Interviewer: The target is the probable GTP-binding protein EngB: MIIKKAEYTISSPRESMCPKDTKPEFAFIGRSNVGKSSLINMLTNRKALAKTSSKPGKTLLINHFIINNEWYLVDLPGYGYAQGSSTKSSQRRLEQMIAGYILQRKQLVNLFVLIDIRHEQQRIDREFVDWLGESGVPFCIVFTKSDKLTAGKVRANAEQWMHALEDRWESLPPYFITSSSKHEGGEAVLDYIEQCIHMDEAAAEDAPDVAAEAAAKDAAKDAAEAENATEAE

The starting minibinder is: MTEELRKFLKALELFLKAHNPEEILKAYDEAEKLADEIKETVTGKLRYEIFEAFRVYYALRNKITRAVEKIKEEAAR

Computed backbone of the complex, before any changes:
């Protein structure tokens, strides 16, 4: 996807006050300092865009940016205010607002969960990802700050983070590896968004393919199990 | 779960083919029921293939919003 236009639209304190139009929404969330603003700037090729959502009074709001007059990039507040500078009631209101958007927003197509590649899986990130899975919310993991590590450490850390999910997850969500400072990985995220936007065109012709793909995966798994059983003699 | 997922994918296919507000609302009601049933069955280990179906469902919910808007406009005439 090529970004021709990216502009701030509105900041909203809750889902019910978000734009009423039918354009698809792709939301981005992560803990403070995960590099969300830098990622948004890289994706949109606009240095000033994320500065609007970083202004005082807007960091705790739902920020909508219209992209190519076709879809919204949604900048959500972070879910990780467990650290000391806010009250328990403020934290609950923020969590309720985030959950309200994620669960009630019918325009939401996919949620991108930003994780700093340098850190081991944190409990709060794991609980959020498991909650998304339990809630049936479609999401992807976006690993940020890959430029801070060697290529080998990037791969190892991403694999370790994803493998930590296997005690709860039988099959894993997709992930992307990005570096805003190196301008790497943003194209794959935008290509994924484009695939989602055009899914009704592809799905109208390929609706049997989604069912057939799921059935083919189940049949291949069953056939592999049967083949292994006969080889075990 | 495979039967519930197959029913859900069938409901999404009907949703994709719906062309008028009445068909869209009917397909939506069926898809919403099946999505809720599948969420209840995901209490065990989580599977990404189910998320692909939910992603398709989320991408198609815009048809629901448009259909509701058309119905409201027709009722206001």
């Amino acid at each position: 996807m090529i970004i021709k236009k990216a502009e701030y639209t509105i900041s909203s304190p809750r889902e019910s006050m978000c734009p009423k139009d039918t354009k698809p929404e792709f939301a981005f969330i992560g803990r403070s300092n995960v590099g969300k603003s830098s990622l948004i700037n890289m994706l949109t090729n606009r240095k000033a865009l994320a500065k609007t959502s970083s202004k005082p009074g807007k960091t705790l709001l739902i920020n909508h940016f219209i992209i190519n007059n076709e879809w919204y990039l949604v900048d959500l507040p972070g879910y990780g205010y467990a650290q000391g500078s806010s009250t328990k009631s403020s934290q609950r209101r923020l969590e309720q607002m985030i959950a309200g958007y994620i669960l009630q927003r019918k325009q939401l197509v996919n949620l991108f969960v930003l994780i700093d590649i340098r850190h081991e899986q944190q409990r709060i990130d794991r609980e959020f990802v498991d909650w998304l899975g339990e809630s049936g919310v479609p999401f992807c993991i976006v690993f940020t700050k890959s430029d801070k590590l060697t290529a080998g450490k990037v791969r190892a850390n991403a694999e370790q983070w994803m493998h930590a999910l296997e005690d709860r997850w039988e099959s894993l969500p997709p992930y992307f590896i990005t570096s805003s400072s190196k301008h790497e990985g943003g194209e794959a995220v935008l290509d994924y968004i484009e695939q989602c936007i055009h899914m009704d065109e592809a799905a109208a012709e390929d609706a049997p393919d989604v069912a057939a793909e799921a059935a083919a995966k189940d049949a291949a798994k069953d056939a592999a199990e049967a083949e292994n059983a006969t080889e075990a003699e | 779960m495979t039967e519930e997922l197959r029913k859900f994918l069938k409901a999404l296919e009907l949703f994709l083919k719906a062309h008028n507000p009445e068909e869209i609302l009917k397909a939506y009601d069926e898809a919403e029921k099946l999505a809720d049933e599948i969420k209840e069955t995901v209490t065990g280990k989580l599977r990404y293939e189910i998320f692909e179906a939910f992603r398709v469902y989320y991408a198609l919910r815009n048809k629901i919003t448009r259909a509701v808007e058309k119905i409201k406009e027709e009722a206001a005439r």

All structures and binding outcomes here are computed, not measured.

The first mutant combines F54L and E69Y in the binder's third helix. What is the expected effect on binding?

Designer: The starting design has no reliable pose, so the old contacts are unknown. The pair is expected to diminish binding. The mutant cannot be placed confidently either, which leaves the cause open.

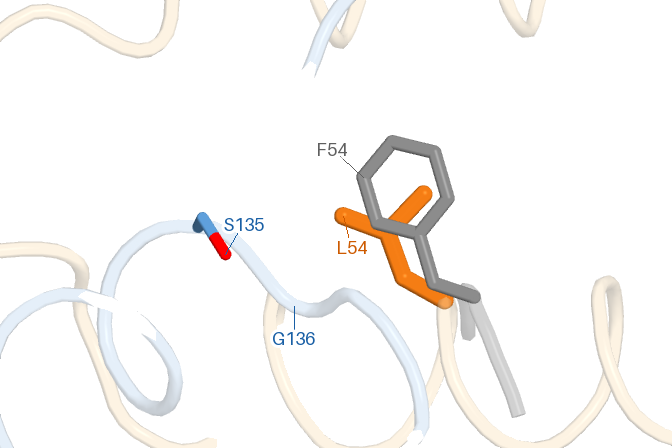
F54L near target S135 and G136, with the old binder overlaid on the new pose, the old side chain gray, the new one orange and target residues blue. The close-ups each come from a single predicted structure, whose polar contacts are dashed; the text follows the consensus of the predictions, so the two can differ.

Interviewer: What do F51M and L60E, also in helix 3 and without known contacts, do to affinity?

Designer: They lower predicted affinity. Again there is no dependable pose to explain why, and the starting design remains the incumbent.

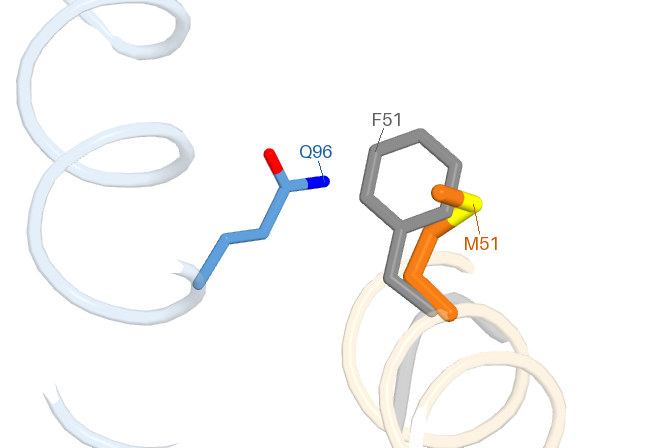
F51M near target Q96, with the old binder overlaid on the new pose.

Interviewer: Is binding better after H19K in a loop and V56L in helix 3, whose earlier contacts are likewise unknown?

Designer: Better, the prediction says, and this becomes the incumbent. A confident pose appears, with binder L56 against M199 and A203 on a target helix, while K19 makes no lasting contact. The longer hydrophobic side chain may help, but neither substitution is tested alone.

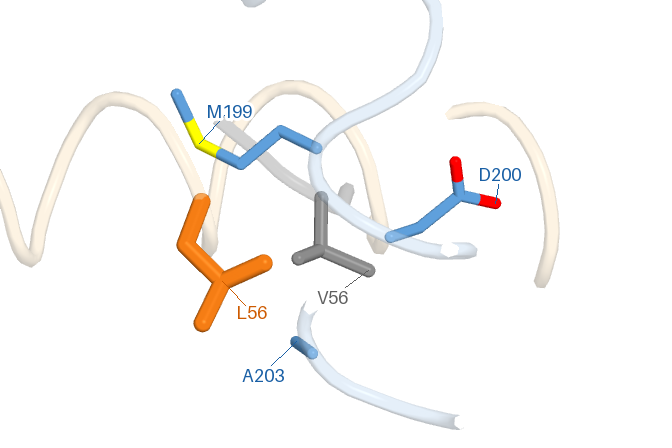
V56L with target M199, D200 and A203.

Interviewer: Next come L16F and K45D. In helix 1, L16 rests on target A203 and A204. Loop residue K45 hydrogen-bonds to the target's E166 backbone and touches R168, W169 and E170. What effect is expected?

Designer: Weaker binding is expected, and the pose becomes uncertain. Phenylalanine might crowd the alanines, or aspartate might be repelled by the glutamates.

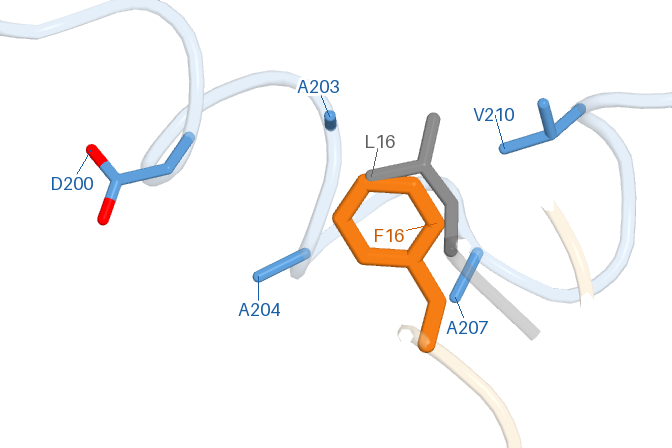
L16F with target D200, A203, A204, A207 and V210.

Interviewer: In helix 3, N62 touches target T22 and hydrogen-bonds to its backbone. What does N62L do to affinity?

Designer: Nothing meaningful; predicted affinity holds steady, and the incumbent stays. Leucine lies against target P24 and Q107. Binder R61 gains a hydrogen bond to the target's L108 backbone, while binder K63 loses its salt bridge to target D200, so the changes may cancel.

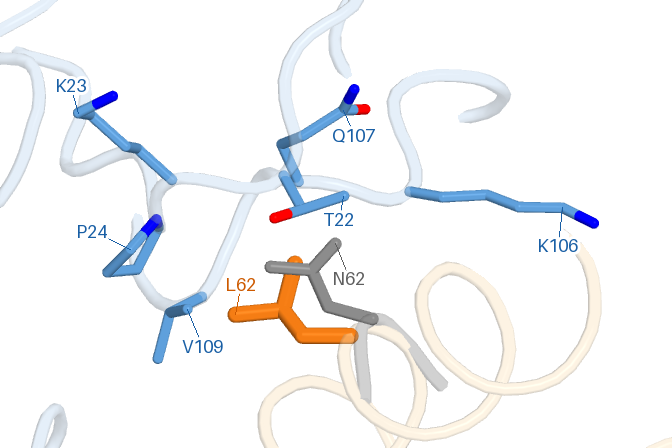
N62L with target T22, K23, P24, K106, Q107 and V109.

Interviewer: Its neighbor R61 hydrogen-bonds to the target backbone at R105 and K106 and leans on K106. Is binding better after R61K, or not?

Designer: It's predicted to be worse, with no trustworthy pose. Lysine keeps the charge, which suggests that this target loop needs arginine's reach and its ability to donate several hydrogen bonds across a flat group.

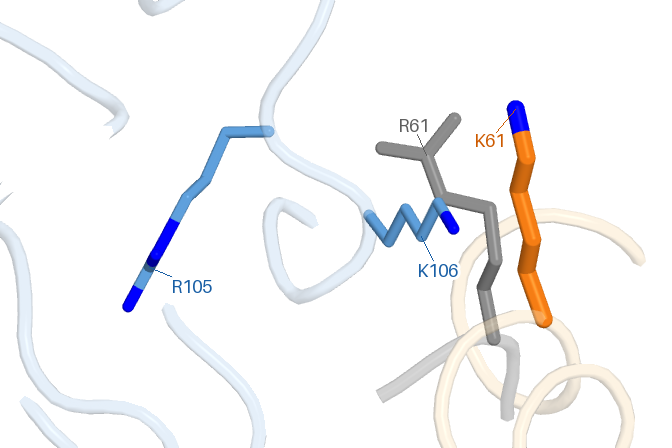
R61K with target R105 and K106.

Interviewer: Now N62R with T65L, both in helix 3. N62 has its bond to the target's T22 backbone, and T65 only grazes target T22 and K106. What is the expected effect?

Designer: They are expected to enhance binding, and both join the incumbent. R62 keeps that bond, touches target K23, P24 and Q107, and forms a salt bridge with D200 as binder K63 loses its own. L65 settles against target T22, K106 and Q107. Fuller coverage of these loops probably helps, though the credit belongs to the pair.

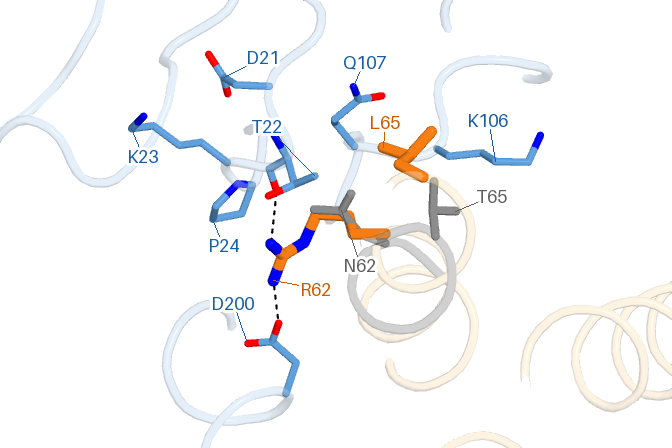
N62R and T65L with target T22, K23, P24, K106, Q107 and D200.

Interviewer: R55 in helix 3 lies against target P138, C196 and M199 and hydrogen-bonds to Y192. What does R55E do to affinity?

Designer: It lowers predicted affinity sharply, leaving no reliable pose. Glutamate probably cannot span that nonpolar patch to reach the tyrosine, and it brings negative charge toward an acid-rich target.

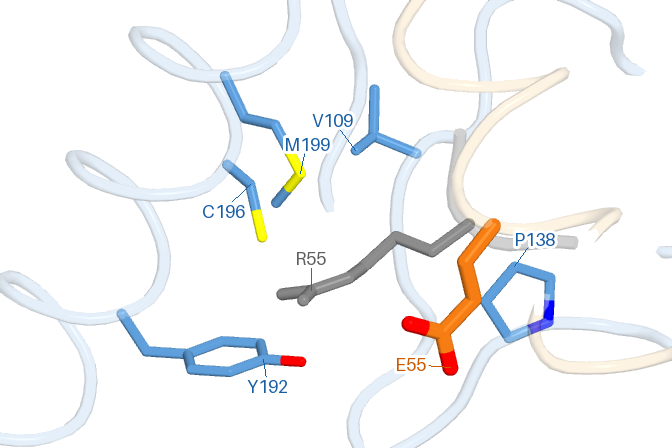
R55E with target V109, P138, Y192, C196 and M199.

Interviewer: Early in helix 3, Y48 contacts target S171, L172, P173 and P174, and its backbone hydrogen-bonds to S171. Is binding better after Y48A?

Designer: Far better in the prediction, making this the incumbent. Alanine gives up those contacts, and its backbone bonds to target E170. Farther along, binder Y58, A59 and L60 gain contacts with target V137, M199 and D200, respectively. Removing the bulky ring may let the whole helix seat better.

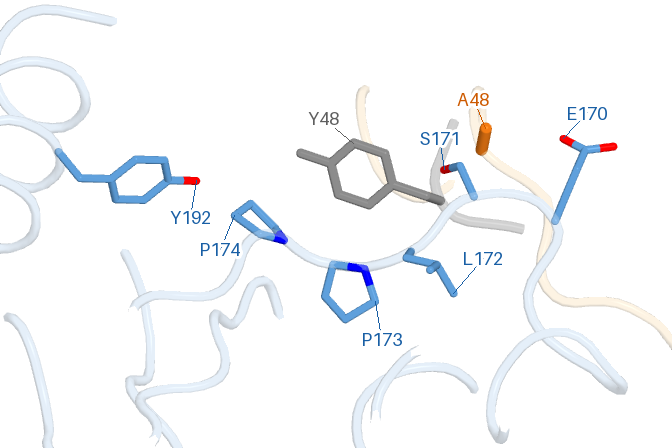
Y48A with target E170, S171, L172, P173, P174 and Y192.

Interviewer: K39 in helix 2 touches target S135, and Y58 in helix 3 covers target L108, V109, V137 and P138. What should we expect from K39V with Y58S?

Designer: They are expected to diminish binding. The pose shifts, with V39 still on target S135, and S58 touching target V109 and bonding to the L108 backbone. Losing the ring over a hydrophobic patch is a plausible cause, though K39V may contribute.

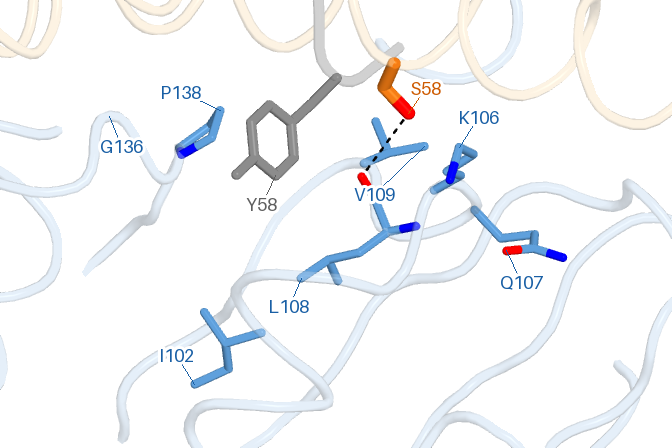
Y58S with target I102, L108, V109, G136 and P138.

Interviewer: What does Y58W alone, over that same patch, do to affinity?

Designer: It lowers computed affinity. Tryptophan contacts target I102, L108, V137 and P138 and hydrogen-bonds to the G136 backbone. However, it leaves target V109, and binder R62 loses a backbone bond to target K106. The larger ring may disturb the neighboring fit.

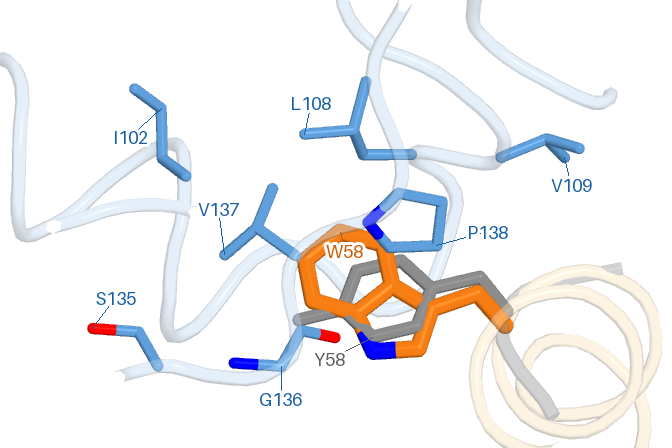
Y58W with target I102, L108, V109, G136, V137 and P138.

Interviewer: F51 in helix 3 nestles against target P138, F139 and W169. Is binding better after F51E, or not?

Designer: No, it's predicted to be far worse, and no convincing pose remains. These nonpolar rings suit phenylalanine, whereas glutamate would probably have to shed water without finding a charged partner.

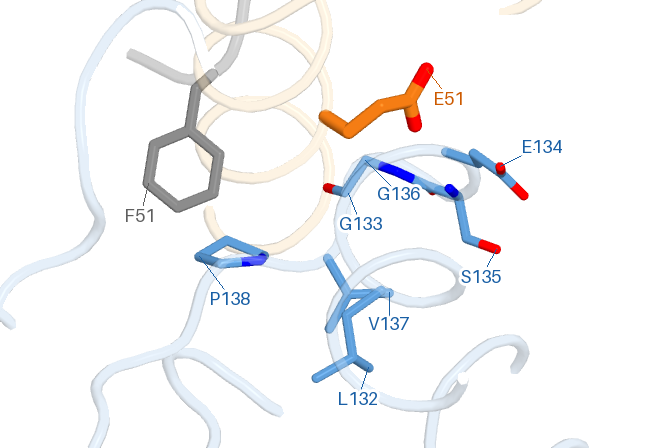
F51E overlaid on the earlier pose, with target L132 through P138.

Interviewer: Binder L65 sits against target T22, K106 and Q107. What is the expected effect of L65D?

Designer: It is expected to diminish binding. Aspartate forms a salt bridge with target K106 but drops the other two contacts. The pose shifts, and binder L16 leaves target A203 and A204. The charge pair apparently cannot repay the lost packing.

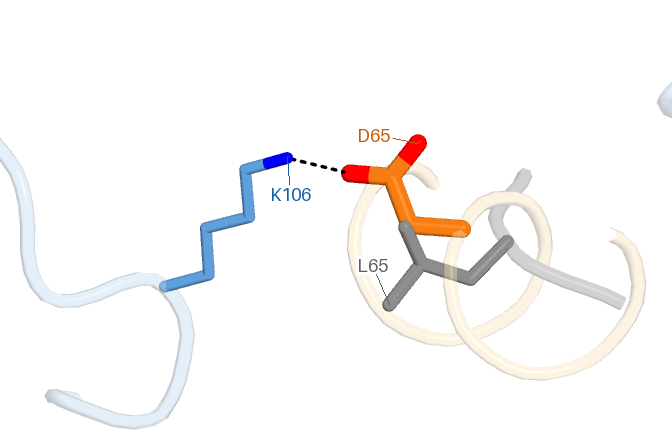
L65D near target K106, with the old binder overlaid on the new pose.

Interviewer: In the incumbent, R62 now touches target P24 and shares a backbone hydrogen bond with K106, while L65 has the contacts just described. What do R62H and L65T do to affinity?

Designer: Predicted affinity holds steady, so neither is kept. H62 retains those contacts and adds target Q107 and V109, while T65 touches target T22 and Q107. Binder K63 also regains its salt bridge with target D200. Both substitutions may be tolerated, or one may offset the other.

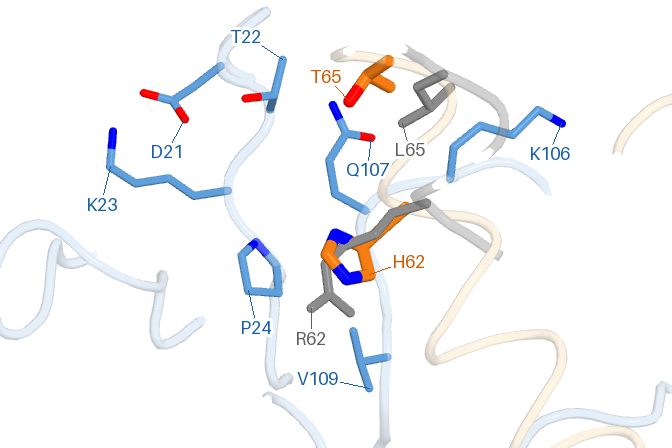
R62H and L65T with target T22, P24, K106, Q107 and V109.

Interviewer: E13 in helix 1 touches target A211. Is binding better after E13V?

Designer: Not better; it's essentially unchanged in the prediction, and the incumbent stands. Valine meets target V210 instead, which looks like an even trade at the edge of the interface.

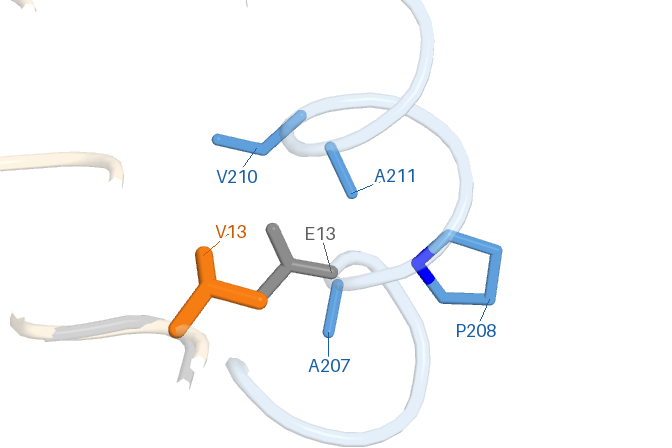
E13V with target A207, P208, V210 and A211.

Interviewer: Back to binder R62, beside target P24 and K106. What effect is expected from R62D?

Designer: It is expected to diminish binding greatly, and the binder can no longer be placed with confidence. Asparagine, leucine and histidine are all accommodated here, so negative charge is the likely problem, perhaps because target D200 is near.

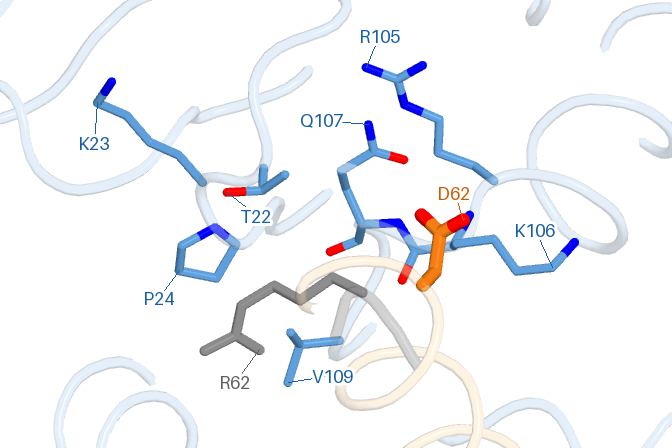
R62D overlaid on the earlier pose, with target T22, P24, K106 and Q107.

Interviewer: I64 in helix 3 leans on target K106. What does I64Y do to affinity?

Designer: It raises predicted affinity and enters the incumbent. Tyrosine also rests on target K106. Binder R66 picks up target T22, while binder R62 loses its backbone bond to K106. A ring may cover lysine's hydrocarbon stem better, but the contacts don't clearly explain the gain.

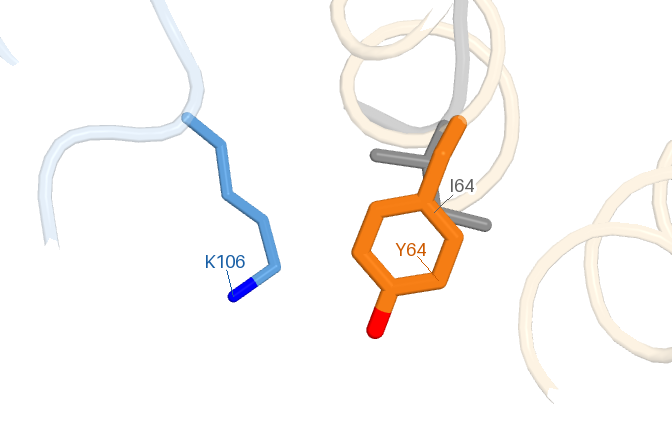
I64Y near target K106, with the old binder overlaid on the new pose.

Interviewer: Binder loop residue V42 just brushes target E134 and R168, and the backbone of binder A48 bonds to target E170. Is binding better after V42L with A48E?

Designer: Modelled binding is about the same, so the incumbent stays. L42 rests on target E134, and E48 touches target S171 but approaches the like charge of D218. Gains and costs may balance. Alanine thus seems not to be essential at position 48.

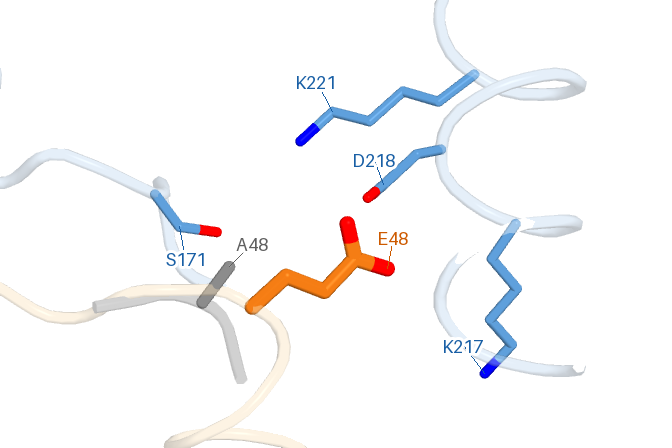
A48E near target S171, K217, D218 and K221, with the old binder overlaid on the new pose.

Interviewer: Which design comes out best overall?

Designer: The one carrying H19K, Y48A, V56L, N62R, I64Y and T65L. It has a confident modelled interface and is predicted to bind far better than the start.

Its sequence is: MTEELRKFLKALELFLKAKNPEEILKAYDEAEKLADEIKETVTGKLRAEIFEAFRLYYALRRKYLRAVEKIKEEAAR

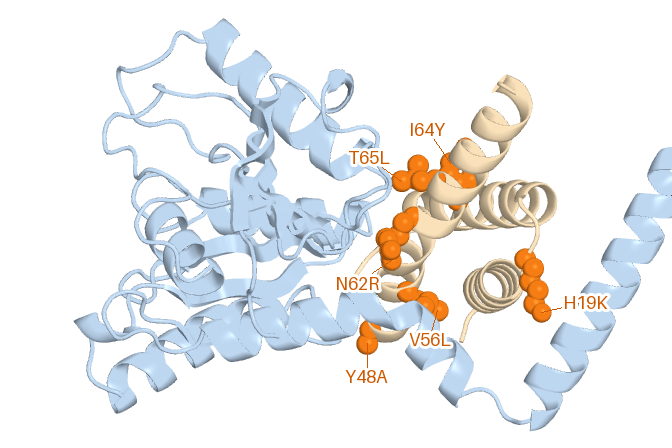
The final complex, with the target pale blue, the binder pale orange and side chains that differ from the start as orange spheres.

Interviewer: What does this target want from a binder?

Designer: The predictions favor an interface carried by binder helix 3. They favor phenylalanine at 51 against target P138, F139 and W169, and tyrosine over tryptophan at 58 against target V109, V137 and P138. Arginine suits 55, reaching target Y192, and 61, bonding to the target backbone at R105 and L108, where lysine falls short.

Tyrosine is preferred to isoleucine at 64, beside target K106, and alanine strongly to tyrosine at 48. Leucines at 56 and 65 and arginine at 62 are favored as parts of pairs, with some latitude at 62 and 65. Outside that helix, binder L16 rests on target A203 and A204, and the binder loop from G44 to L46 hydrogen-bonds to target E166, R168 and E170.

The predictions argue against acidic side chains at binder positions 51, 55, 62 and 65, even where a salt bridge can form. They also warn against judging a large ring by its own contacts: at 48 and 58, the better side chain appears to be the one that lets the rest of the helix fit.